Side-chain changes in a minibinder against small ribosomal subunit protein uS10c

The target is small ribosomal subunit protein uS10c from Rhodymeniophycidae.

Target sequence: MEQTIENKVRIRLKTYEPKLLTTSCNNIINTINRTEAKIIGPMSMPTKRKIYCVLRSPHVDKDSREHFEIRIYTKIIDVHKPSSTTVDALMKLSIPAGVDVEVKI

Starting binder sequence: DPEVVRAFRPYMSDREFRRFRRLVREGDSMRSLILIAAVQLKRGIKISQKKINALIEWFKENQ

A model of the two together, with the target as the first chain:
């Protein structure tokens, strides 16, 4: 069995805002689907939760603790056989500043 | 042009390289790397992973 050489691009999107992630992910997928490139995904990674406990003032009693939570949302999209047409289509798409994009070839 | 960008010049036409350079200048790692993958497929070549990794690291340092 001979493997065909495939150009594969993995796009990882990370953000603190789930609506922003969903919108950006869908925009990217819809844009790429207009071209000859093939998409695998989106794949959702487990959401990371960070919980912070903040104490009020030096005279803290047991009932005055404050907690807040930061959630990091991650989605992955694999793009197979991208072309210059795929790049051209994505040029029109704006990725919001709140979304962290990592790409691997 | 940074050295990591110039390393891709031999694989690209003038038009492709102008587009690539603009994308890198704008800090657009996604479209820059997709363009590299498209060039590899179009020309049936495999560009060195060292060069690709160097560009990826450059984006991380300059964001």
């Amino acid at each position: 069995m001979e493997q065909t050489i495939e150009n594969k691009v993995r796009i990882r999107l990370k953000t603190y805002e789930p609506k922003l992630l969903t919108t950006s992910c869908n925009n990217i997928i819809n844009t790429i689907n207009r071209t000859e490139a093939k998409i695998i995904g989106p794949m959702s990674m487990p959401t990371k939760r960070k919980i912070y406990c903040v104490l009020r003032s030096p005279h803290v009693d047991k009932d005055s603790r404050e907690h807040f939570e930061i959630r990091i949302y991650t989605k992955i999209i694999d793009v197979h056989k991208p072309s210059s047409t795929t790049v051209d289509a994505l040029m029109k798409l704006s990725i919001p500043a709140g979304v962290d994009v990592e790409v691997k070839i | 042009d940074p050295e990591v960008v110039r390393a891709f010049r031999p694989y690209m036409s003038d038009r492709e390289f102008r587009r690539f350079r603009r994308l890198v200048r704008e800090g657009d790692s996604m479209r820059s790397l997709i363009l590299i993958a498209a060039v590899q497929l179009k020309r049936g070549i495999k560009i060195s992973q060292k060069k690709i990794n160097a560009l990826i690291e450059w984006f991380k340092e300059n964001q």

All structures and outcomes described here are model predictions, and none comes from an experiment.

Trial 1, L33W+A37D, is a large predicted loss against the starting design. On binder helix 3, L33 rests against target V103 and I105, while A37 grazes target N7, V9, P82 and I105. The variant has no reliable placement on the target. A bulky ring or a charge beside this largely nonpolar patch could be responsible.

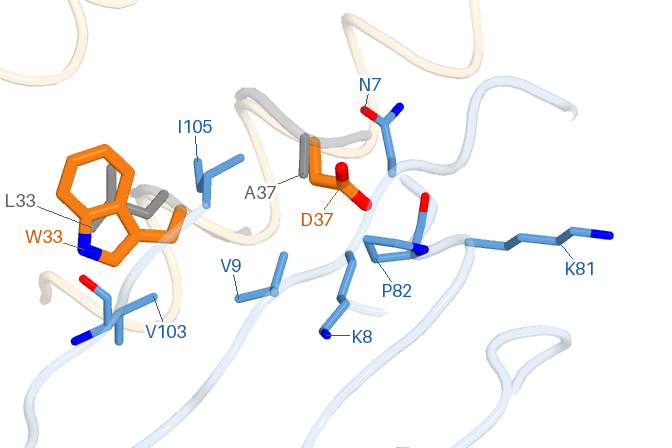
L33W+A37D on the earlier pose, with old side chains gray, new ones orange, and target N7, K8, V9, K81, P82, V103 and I105 blue. Only one of the repeated predictions is pictured each time, with dashes for its possible hydrogen bonds; the discussion ignores those that don't recur across predictions.

Trial 2 makes L33M, and the modelled interface improves, giving a new running best. Methionine keeps the contact with target V103 but leaves I105, and the binder shifts. Binder I34 gains target M91 and binder L41 gains target S83. Meanwhile binder R19 and L23 stop packing against target M91, and R19 loses its salt bridge to target D88. The flexible, unbranched side chain may let helix 3 settle better, at the expense of helix 2.

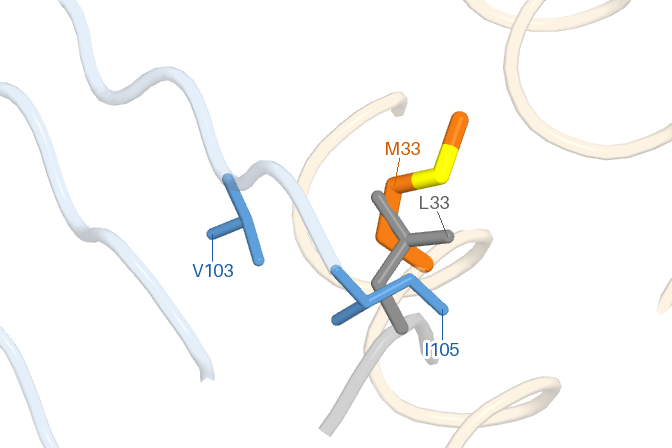
L33M beside target V103 and I105.

In trial 3, I34V+L35W, predicted binding is sharply reduced. Binder I34 lies against V87, L90 and M91 on the target helix, and binder L35 also meets M91. With both changed, no dependable pose emerges. Valine may underfill the site, or tryptophan may crowd it.

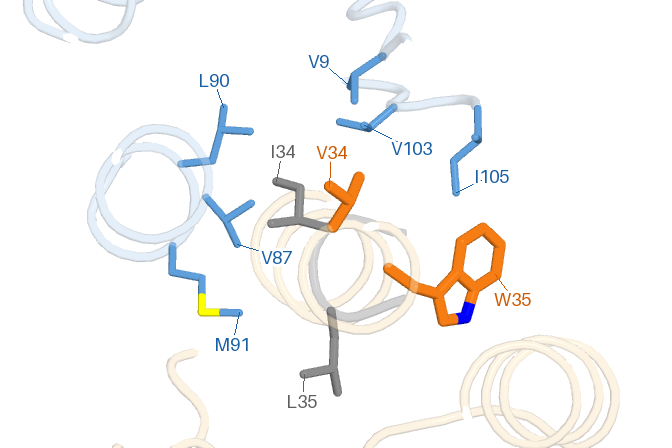
I34V+L35W with target V9, V87, L90, M91, V103 and I105.

Trial 4, R19K, leaves predicted binding essentially unchanged and is not carried forward. Arginine and lysine both only brush target M91, so exchanging one positive side chain for another here seems to matter little.

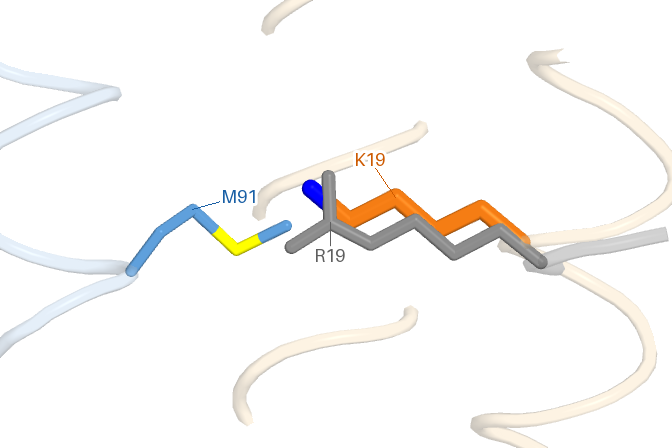
R19K near target M91.

Trial 5, R31N+A37Q+K60R, is computed to be strongly unfavorable. Binder R31 hydrogen-bonds to the backbone of target M91 and L93 and leans on M91. Binder A37 contacts target I105, and binder K60 has no steady partner. The variant cannot be placed with confidence. Asparagine may be too short to reach that backbone, and glutamine may be too polar for its surroundings, but the changes are not separated.

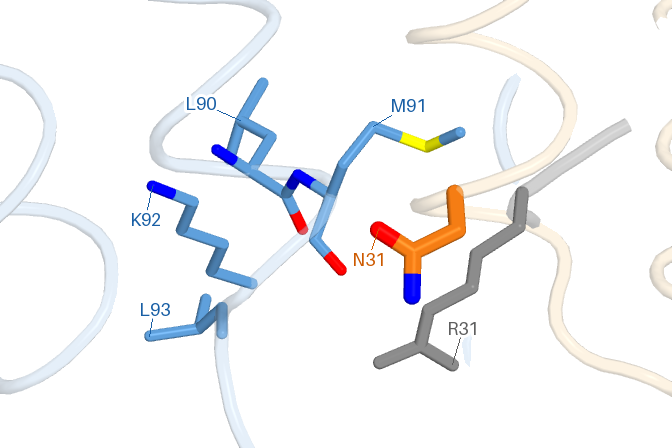
R31N on the earlier pose, with target L90, M91, K92 and L93.

With S29W+M33F+I36Y in trial 6, the modelled interface deteriorates greatly. Beforehand, binder S29 skims target V101, while binder M33 and I36 sit against target V103 and I105 respectively. Afterward there is no settled pose. The aromatic rings together may be more than the space between helix 3 and the target strand can hold.

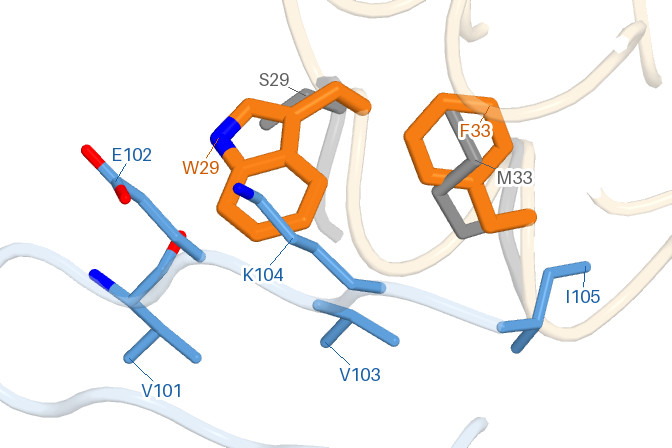
S29W and M33F on the earlier pose, along target V101 through I105.

Trial 7 tests R31E, and the predicted effect is strongly negative. The binder loses its defined pose, and here the loss belongs to a single position. Glutamate is shorter than arginine, carries the opposite charge and cannot donate hydrogen bonds to backbone carbonyls. That suggests the bonds to target M91 and L93 help anchor the complex.

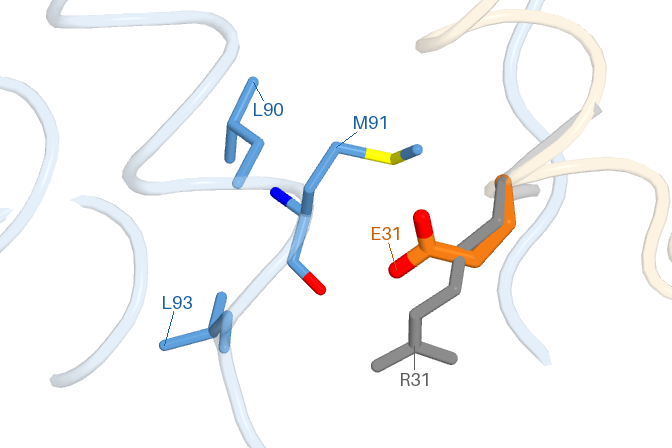
R31E on the earlier pose, with target L90, M91 and L93.

Trial 8, I56W, is computed to be about neutral, so isoleucine stays. On binder helix 4, I56 lies against target K104, and tryptophan extends the contact to target E102. Covering more of these charged, probably exposed side chains apparently adds little.

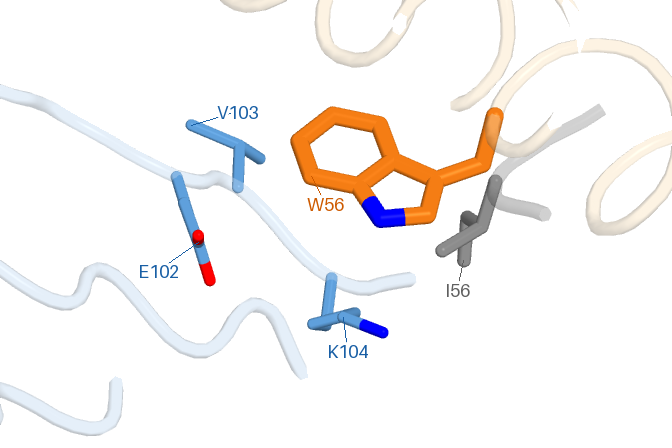
I56W beside target E102, V103 and K104.

Trial 9, I52L+K60R, brings a predicted gain and becomes the running best. Binder L52 meets target I105 as isoleucine does, and binder M33 now reaches I105 too. Where lysine has no lasting contact, binder R60 forms a salt bridge with target E102, although it also approaches the positive charges of target R12 and K104. The gain could come from the salt bridge, the adjusted packing or both.

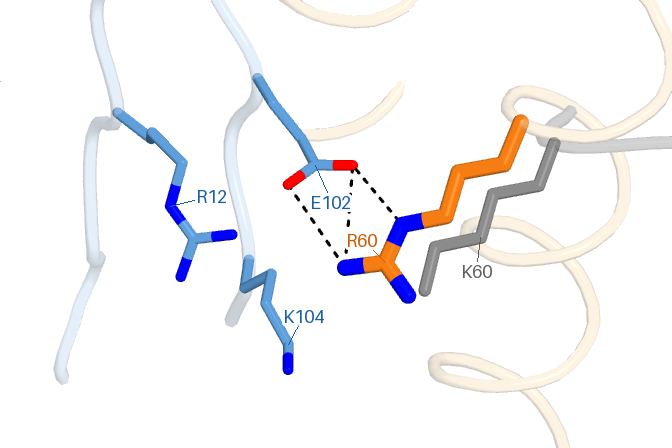
K60R among target R12, E102 and K104.

In trial 10, R19K+R31I, predicted binding is greatly reduced. No convincing pose remains. Isoleucine has no polar group to replace the hydrogen bonds from binder R31 to the backbone of target M91 and L93. Since binder R19 only grazes target M91 and R19K alone is neutral in trial 4, R31I is the likelier cause.

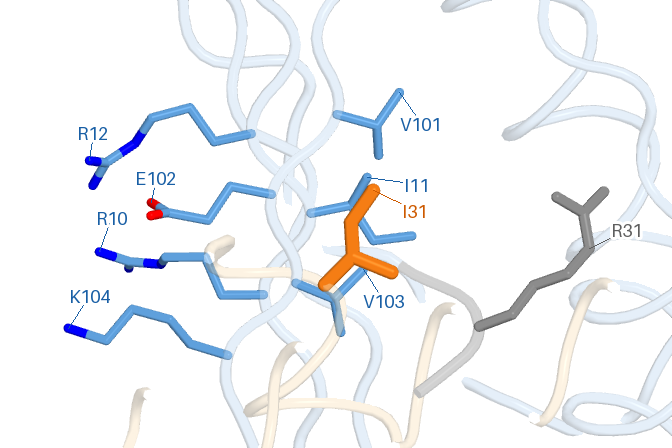
R31I on the earlier pose, with target R10 through R12 and V101 through K104.

Trial 11 combines R31W+I56E, for a large predicted loss. Binder W31 packs against target L90 and M91 but lacks arginine's backbone hydrogen bonds. Binder E56 trades packing for a salt bridge with target K104. The pose shifts, and binder R60 loses both its salt bridge to target E102 and its closeness to K104. The new contacts seem not to repay the lost ones, though either change may contribute.

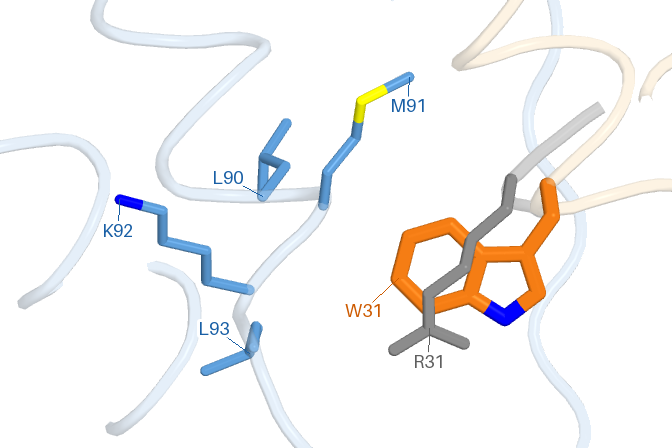
R31W beside target L90, M91, K92 and L93.

Trial 12, L35D+A38D, has a strongly negative predicted effect. In the running best, binder L35 touches target M91 and binder A38 touches target V87, whereas the variant finds no reliable position. Burying carboxylates against these nonpolar side chains would probably strip away their water without offering a partner in return.

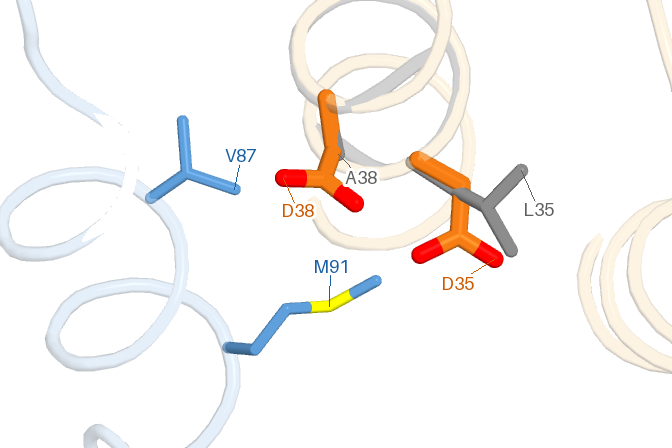
L35D+A38D on the earlier pose, with target V87 and M91.

Trial 13 makes M30V+L41F+L52P, which is computed to be highly unfavorable. Binder M30 spans target I95, V101 and V103, binder L41 meets target N7, P82 and S83, and binder L52 rests on target I105. The variant's placement is uncertain. Valine has less reach, phenylalanine adds bulk and proline can disrupt helix 4, and any of these could explain the result.

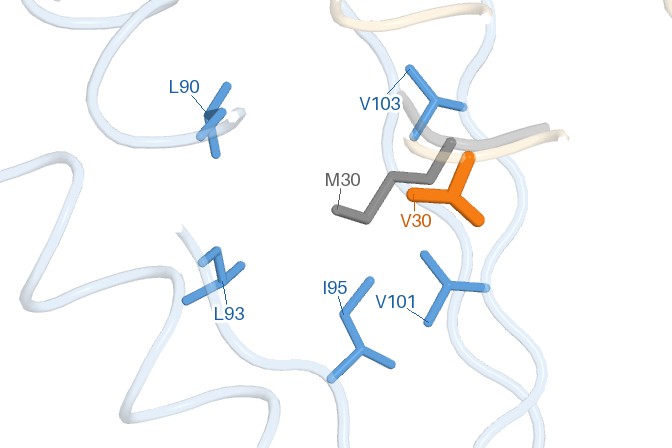
M30V with target L90, L93, I95, V101 and V103.

In trial 14, I36L, predicted binding is improved, and the change joins the running best. Isoleucine packs against target I105, whereas leucine only just reaches it, so the contacts do not explain the gain. Leucine's greater preference for helices is one possibility.

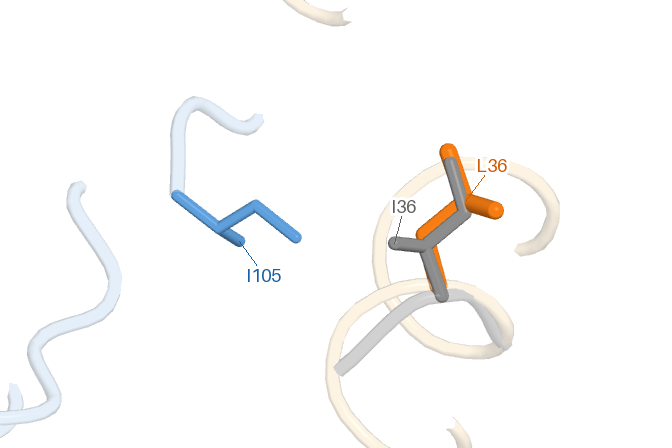
I36L near target I105.

With R19A+A37L+Q49N in trial 15, the modelled interface improves, and all three changes are kept. Where binder A37 meets only target I105, leucine reaches target V9, P82, V87 and I105. Binder position 19 gives up its faint contact with target M91, and position 49 trades a hydrogen bond to the backbone of target I105 for a light touch. Elsewhere, binder A38 gains packing against target V87 and binder L35 loses target M91. Better filling of the nonpolar hollow by L37 is a plausible reason, but no variant isolates it.

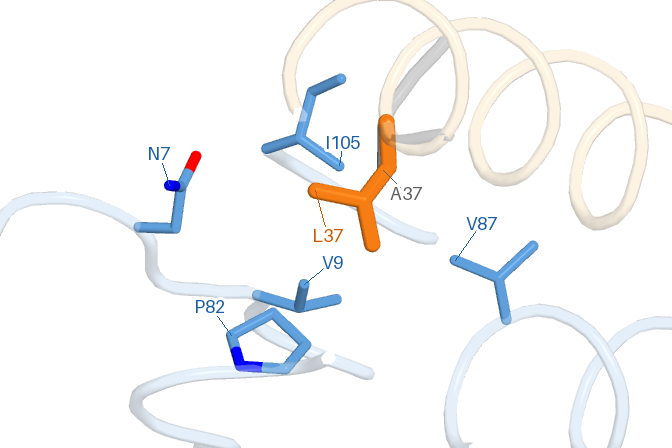
A37L among target N7, V9, P82, V87 and I105.

Trial 16, S29R+R31A+L41G, gives a large predicted loss and is set aside. The variant has no trustworthy pose. Alanine removes the side chain that bonds to the backbone of target M91 and L93, while glycine removes the one that meets target N7 and S83 and may loosen helix 3. Position 29 also gains a charge near target V101. The result fits the other replacements of binder R31, without ruling out harm from the accompanying changes.

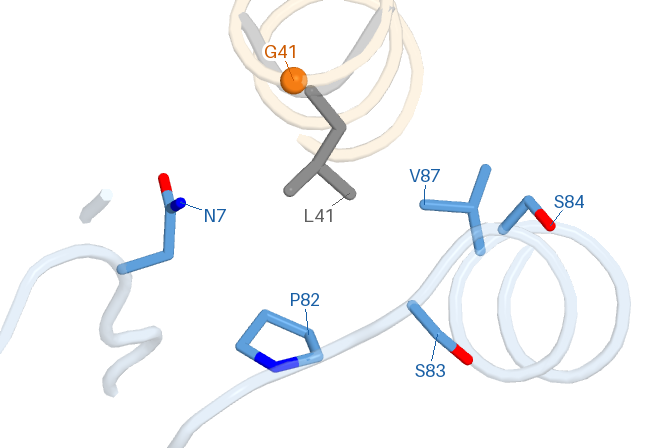
L41G on the earlier pose, with target N7, P82, S83, S84 and V87.

The best design overall is that of trial 15, which carries R19A+L33M+I36L+A37L+Q49N+I52L+K60R. Its interface is modelled with confidence, and its predicted binding is greatly improved over the start.

Final binder sequence: DPEVVRAFRPYMSDREFRAFRRLVREGDSMRSMILLLAVQLKRGIKISNKKLNALIEWFRENQ

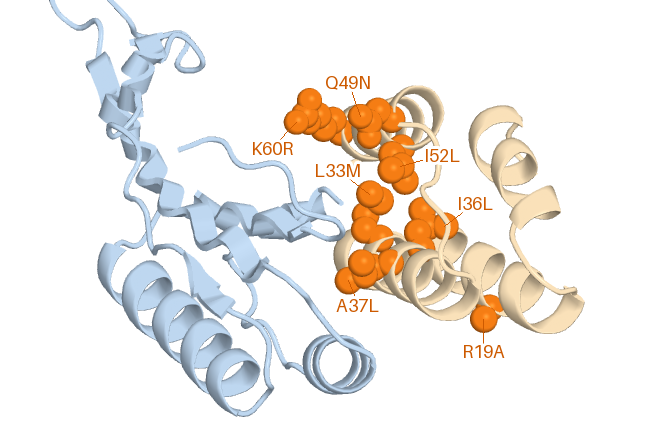
The final complex, with the target pale blue, the binder pale orange and side chains that differ from the start as orange spheres.

The predictions favor a binder whose helix 3 lays aliphatic side chains across the target's helix and strand. Binder M30 covers target I95, V101 and V103, and binder I34 covers target V87, L90 and M91. Methionine is preferred to leucine at binder position 33, and leucine to isoleucine at 36. Leucine at 37 appears to suit the hollow around target V9, P82, V87 and I105, with binder A38 and L41 continuing the contact surface. The clearest polar requirement is arginine at binder position 31, reaching the backbone of target M91 and L93: every variant without it is a large predicted loss.

On helix 4, the favored design sets L52 against target I105 and R60 against target E102, changes whose benefit is seen only as a pair. Binder position 56 accepts isoleucine or tryptophan, and position 19 seems to contribute little. The predictions argue against acidic or polar side chains at binder positions 35, 37 and 38, added aromatic bulk along helix 3, shorter side chains at 30, 34 and 41, and proline in helix 4, although each of these cautions rests on changes made in combination.